# Nanobody replacements against immunity protein 8

The target is immunity protein 8 of a polymorphic toxin system from Burkholderiaceae.

Target sequence: MKAIVKSMWVDSPTIELDSYVPDNAENFSLWIEVRVGPDDSVGVDDYRVLVCTPEWLRQNVWEPQWGRHMLIVRGYDRAAIETCVRDYIAGCTGDEWGVVAKKIARNLSWEFEDYQN

Starting nanobody, numbered sequentially: QVQLVESGGGLVQAGGSLRLSCAASGRTDSIKAMGWFRQAPGKEREFVAVVDWFFGLTDYAHSVKGRFTISRDNAKNTVYLQMNSLKPEDTAVYYCAVKDYESKNRYDLYWGQGTQVTVSS

All structures and binding effects here are predicted by computation rather than measured.

## Step 1

The binder's D52 sits near the target's like-charged D45, while Y101 touches target V44 and hydrogen-bonds through its backbone to R35. What do D52F and Y101F do?

They bring a large predicted loss. No reliable pose emerges, so contacts cannot explain it.

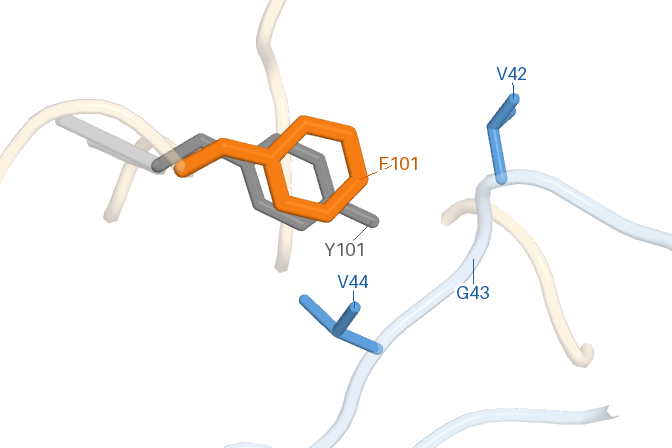
Y101F beside target V42, G43 and V44, with the old side chain gray, the new one orange and target residues blue. Each close-up shows one of several predicted models, with close polar atoms joined by dashes; the text follows the consensus of the predictions, so the two can differ.

## Step 2

F55 in CDR2 nestles against target P38, G43, V44, D45 and W97, and Y107 in CDR3 against Y115. How do F55G and Y107L fare?

Predicted affinity is far lower, again without a trustworthy pose. Removing two contacting rings plausibly costs much of the packing.

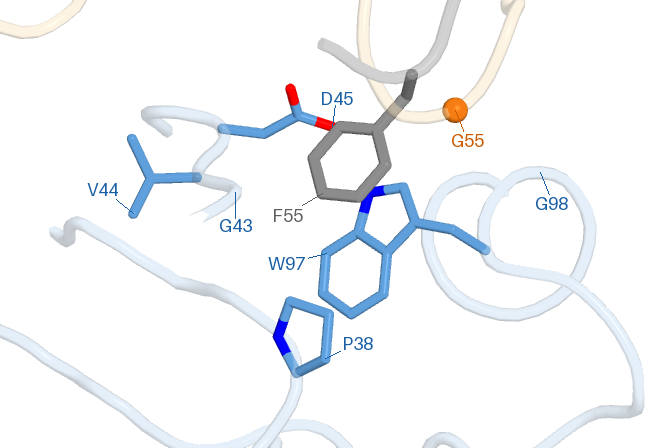
F55G with target P38, G43, V44, D45 and W97.

## Step 3

In CDR3, Y101 contacts target R35 and V44, while K104 lies against W9 and forms a backbone hydrogen bond with it. What follows from Y101L and K104R?

Predicted affinity increases, making this the running best. Both backbone bonds and the W9 contact persist, though L101 leaves V44. Arginine's flat end may suit tryptophan, but neither replacement is tested alone.

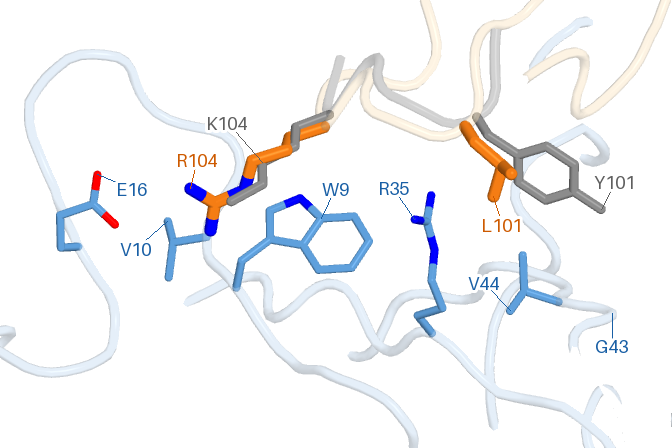
K104R and Y101L near target W9, R35 and V44.

## Step 4

K32 in CDR1 touches target V44 and forms salt bridges with D46 and E111, while D52 faces D45. What happens with K32H and D52N?

The pair gives a predicted gain and becomes the running best. H32 keeps V44 and hydrogen-bonds to E111; N52 bonds to D45 and the V44 backbone. Relieving repulsion between aspartates may outweigh the lost salt bridges.

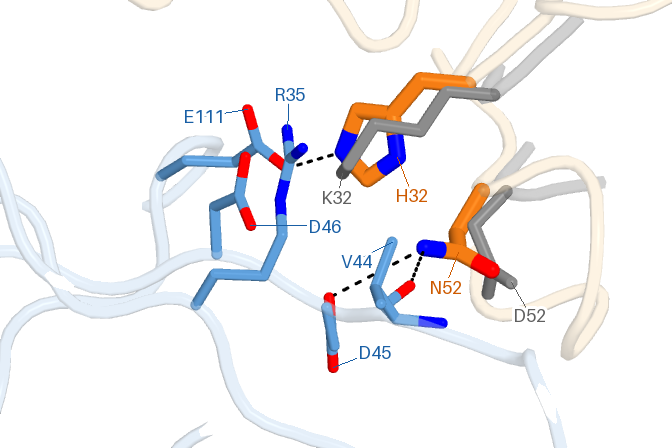
K32H and D52N among target V44, D45, D46 and E111.

## Step 5

The binder's F54 rests on target G43, and N105 on D11. Do F54I and N105L matter?

Predicted affinity is essentially unchanged, so the running best stays. I54 still meets G43 and L105 adds S12, while N52 loses its bond to D45. Position 54 apparently needs no ring.

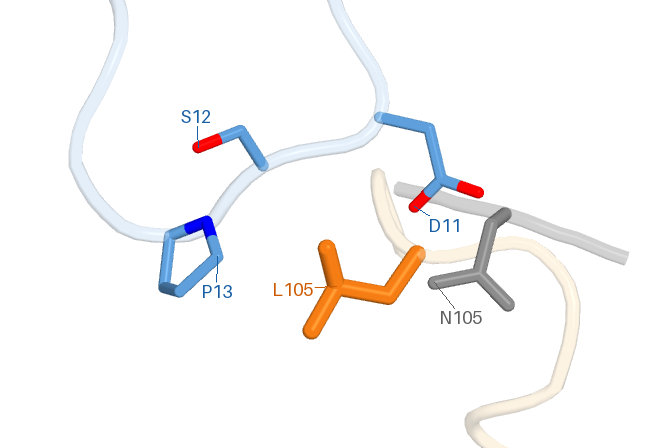
N105L beside target D11, S12 and P13.

## Step 6

H32 contacts target V44 and E111; Y107 touches Y115 and N117 and bonds to the Q116 backbone. What comes of H32F and Y107D?

Predicted affinity decreases sharply. F32 lies against V44 and D46 but cannot hydrogen-bond to E111, and D107 only grazes Y115 and N117. Either loss could matter.

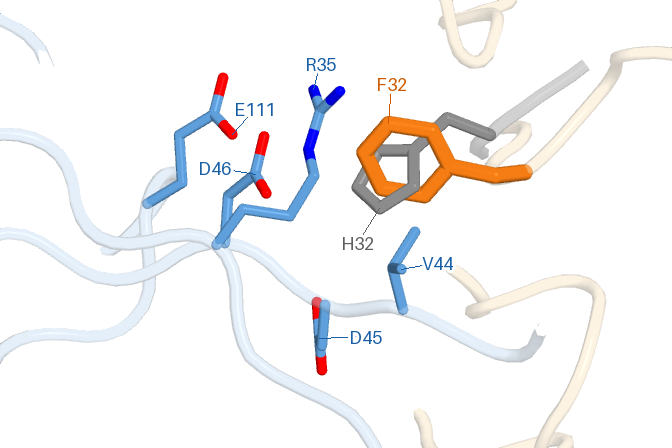
H32F near target V44, D46 and E111.

## Step 7

N105 meets target D11, and Y107 lies along Y115 to N117. How does the binder respond to N105D and Y107G?

The result is a predicted loss. D105 puts negative charge beside D11, and G107 makes no lasting contact, suggesting both repulsion and missing packing.

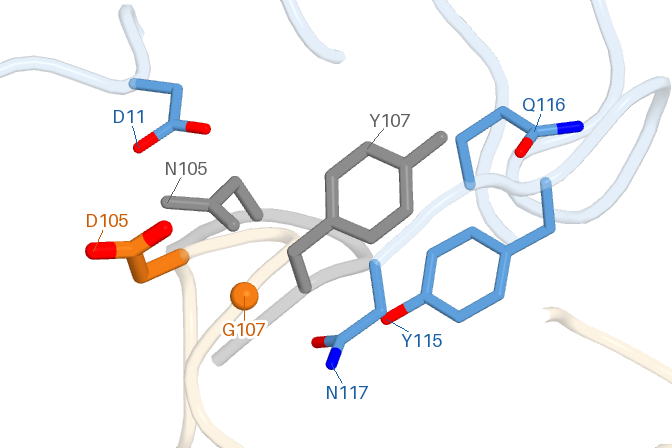
Y107G and N105D with target D11, Y115, Q116 and N117.

## Step 8

L57 in CDR2 touches target W97, and L101's backbone bonds to R35. What do L57F and L101V change?

Predicted affinity is much lower. Yet F57 keeps W97 and adds G98, and V101 retains the backbone bond, so the contacts leave this unexplained.

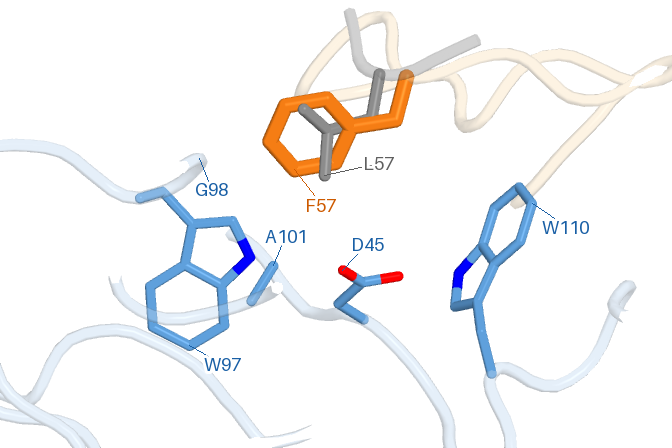
L57F beside target W97 and G98.

## Step 9

F55 sits among target P38, G43, V44, D45 and W97, with N105 against D11. What is the effect of F55L and N105K?

Predicted affinity decreases. L55 loses D45, as does N52, and K105 touches D11 without forming a salt bridge. Leucine may fill this site less well than phenylalanine.

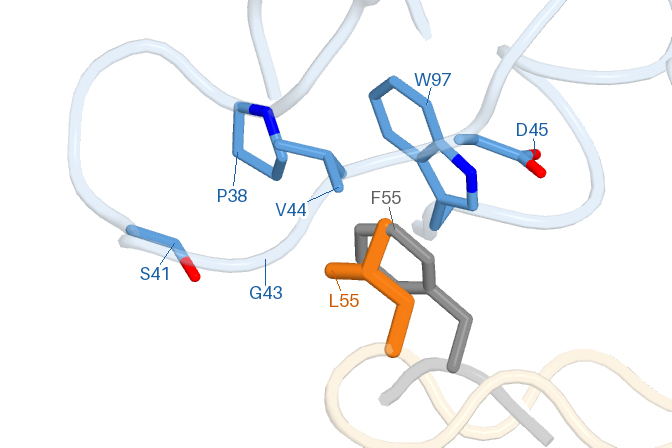
F55L among target P38, G43, V44, D45 and W97.

## Step 10

R104 lies on target W9, while R106 contacts E111 and Y115 near the like-charged R48. How do R104L and R106Q turn out?

A large predicted loss follows. L104 retains W9; Q106 bonds to R48, D11 and Y115 but leaves E111. Removing two positive charges beside an acidic surface may be the cost.

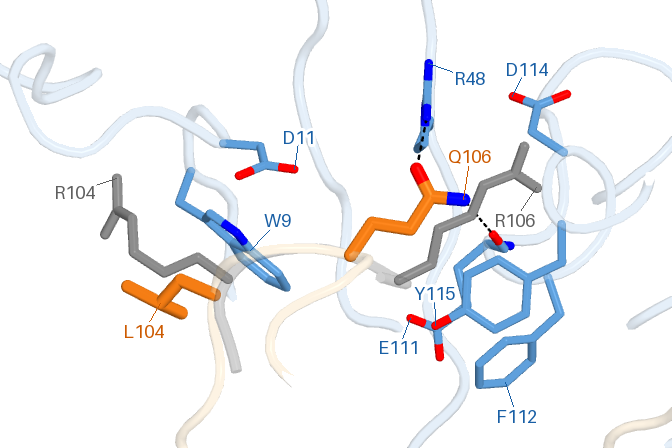
R106Q and R104L near target W9, D11, R48, E111 and Y115.

## Step 11

L101 and R104 make backbone bonds to target R35 and W9, respectively, and R104 also leans on W9. What about L101R and R104P?

Predicted affinity decreases steeply. Both bonds remain in the model, but P104 no longer lies against W9. Proline may also strain the loop, since it restricts the backbone.

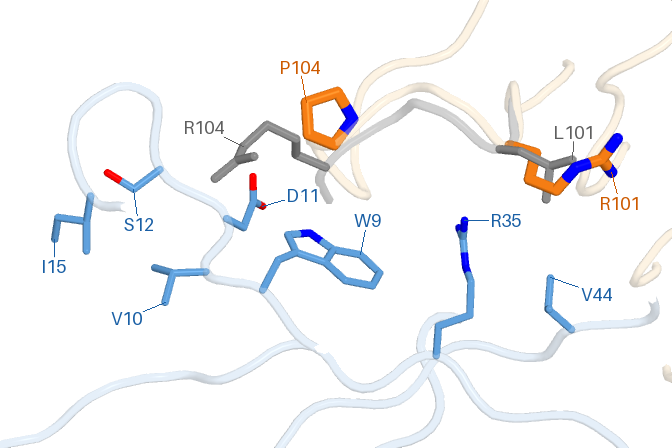
R104P and L101R with target W9 and R35.

## Step 12

H32 contacts target V44 and E111, and R104 contacts W9. What happens when H32K and R104K restore the starting lysines?

Predicted affinity is lower. K104 keeps W9, and K32 regains salt bridges to D46 and E111 but approaches the positive R35. That repulsion may offset the bridges.

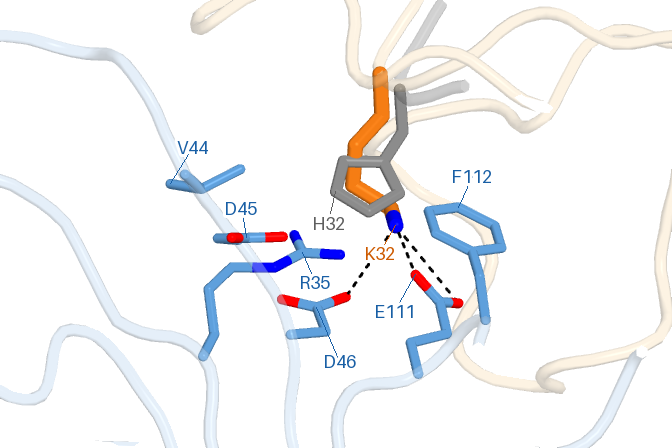
H32K near target R35, V44, D46 and E111.

## Step 13

L57 rests against target W97, and Y107 against Y115 to N117. Where do L57Q and Y107S lead?

They lead to a predicted loss. Q57 trades W97 for W110, while S107 has no stable partner. Both polar replacements give up contact with an aromatic ring, a likely cost.

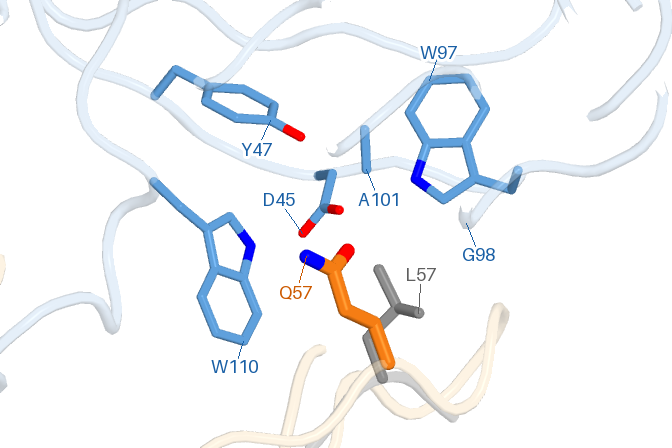
L57Q near target W97 and W110.

## Step 14

A33 in CDR1 touches target F112, and N105 touches D11. How do A33N and N105D compare with the running best?

Predicted affinity is far lower. N33 keeps F112 and gains a hydrogen bond to E111, but D105 again faces D11. Repulsion may contribute, as may placing a polar group against F112.

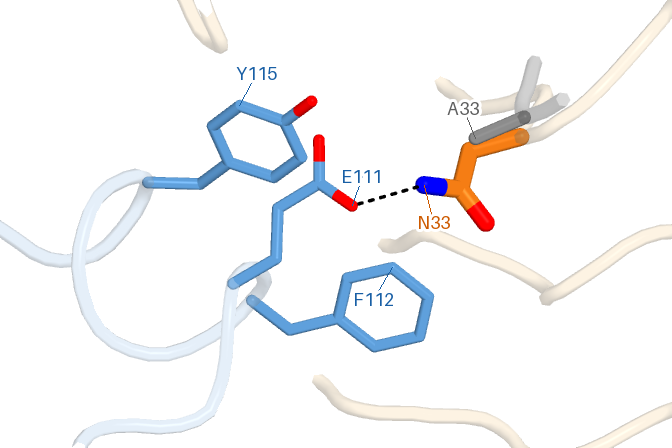
A33N beside target E111 and F112.

## Step 15

F54 lies on target G43, and N105 on D11. What results from F54S and N105R?

Predicted affinity is higher, and this becomes the running best. S54 keeps G43 and hydrogen-bonds to the V44 backbone, R105 forms a salt bridge with D11, and H32 gains a bond to D46. These polar pairings plausibly help, though their shares are unknown.

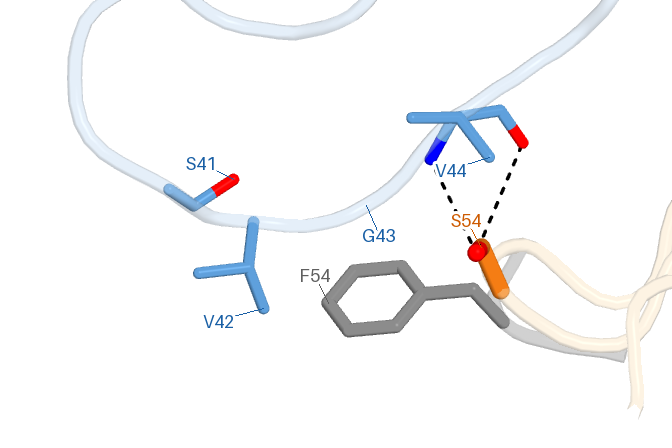
F54S beside target G43 and V44.

## Step 16

S54 touches target G43 and bonds to the V44 backbone; L101 bonds to R35. What do S54V and L101I bring?

Predicted affinity decreases. I101 adds contact with V44, but V54 lacks the hydroxyl to bond there, and H32's bond to D46 disappears. The added packing may not repay those losses.

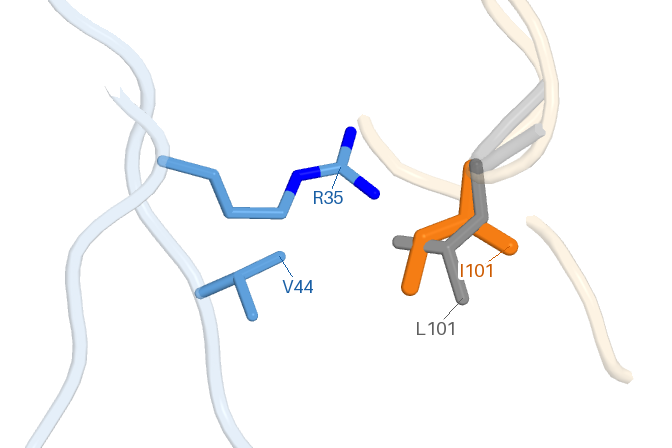
L101I with target R35 and V44.

## Step 17

R104 lies on target W9 and now forms a salt bridge with E16, as R105 does with D11. What follows from R104K and R105G?

There is no clear predicted change, and the running best stands. K104 keeps W9 but loses E16, and G105 hardly reaches D11. Neither bridge seems essential, though R106's new contacts with target E113 and Y115 may compensate.

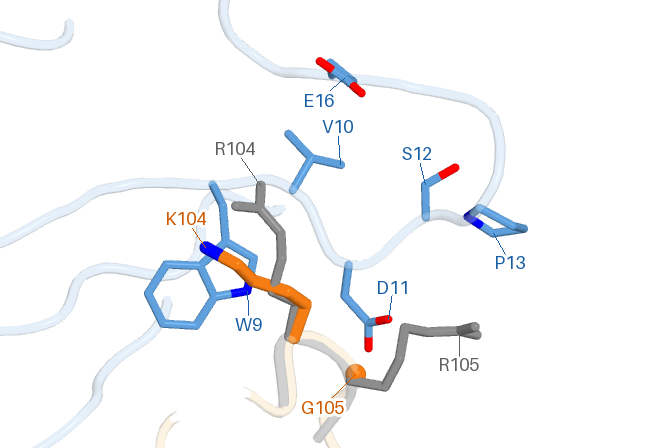
R104K and R105G near target W9, D11 and E16.

## Step 18

L57 touches target W97, while R104 engages W9 and E16. How do L57F and R104G fare?

The predicted loss is large. F57 spreads over D45, W97, G98, A101 and W110, but G104 keeps only its backbone bond to W9. Lost packing and charge at 104 may be responsible, although F57 also accompanies the loss in step 8.

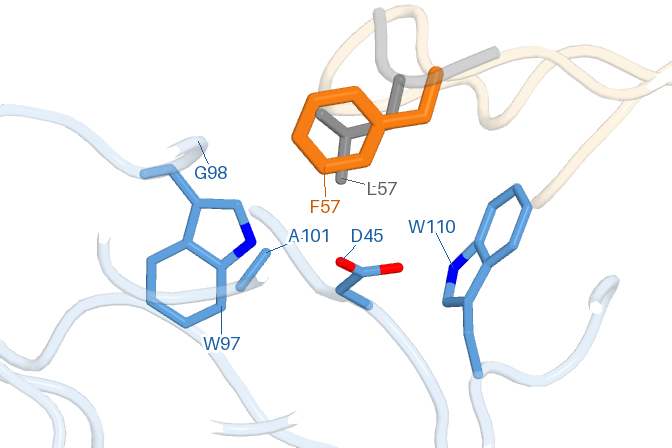
L57F among target D45, W97, G98, A101 and W110.

## Step 19

F55 contacts target P38, G43 to D45 and W97; R106 touches E33, R48 and E111, bonds to D11 and Y115, and pairs with D114. What do F55W and R106Q do?

Predicted affinity decreases greatly. W55 keeps the same partners, while Q106 retains its backbone bonds but loses E33, R48 and the D114 salt bridge. As in step 10, the missing charge is a plausible cause, though tryptophan's bulk could contribute.

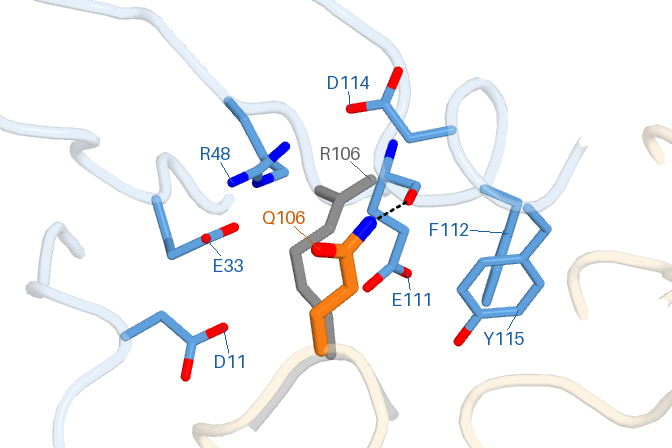
R106Q near target D11, E33, R48, E111, D114 and Y115.

## What this target wants

The overall best comes from step 15 and carries K32H, D52N, F54S, Y101L, K104R and N105R. Its modelled interface is confident, and its predicted affinity is far higher than the starting nanobody's.

Final sequence: QVQLVESGGGLVQAGGSLRLSCAASGRTDSIHAMGWFRQAPGKEREFVAVVNWSFGLTDYAHSVKGRFTISRDNAKNTVYLQMNSLKPEDTAVYYCAVKDLESRRRYDLYWGQGTQVTVSS

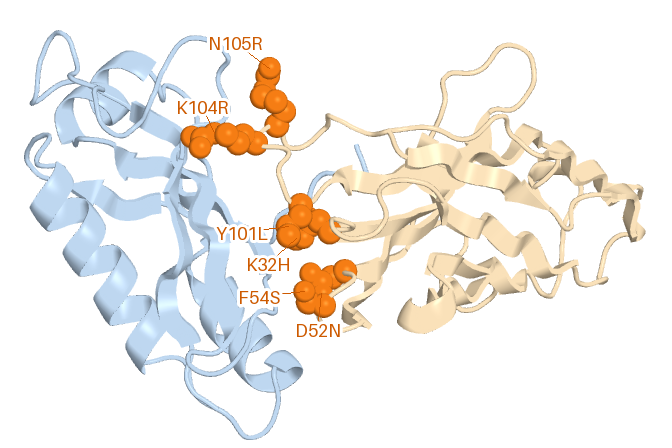
The final complex, with the target pale blue, the binder pale orange and side chains that differ from the start as orange spheres.

Because replacements come in pairs, preferences at single positions are inferences. The predictions favor neutral hydrogen-bonding side chains around target V44, D45, D46 and E111: the binder's H32, N52 and S54. In CDR3 they favor positive charge at 104, by target W9 and E16, and arginine at 106, by D114. Arginine at 105 complements target D11 but appears dispensable, and L101 holds R35 through its backbone.

For packing, they favor F55 between target P38 and W97, L57 on W97, a small A33 on F112, and Y107 on Y115. The binder's V50, F37 and F47 also cover target F112 or Y115, but are untested.

The predictions argue against aspartate at 52 or 105, beside the target's own aspartates, against smaller side chains at 55 or 107, and against phenylalanine at 57. Additional contacts alone do not ensure a predicted gain.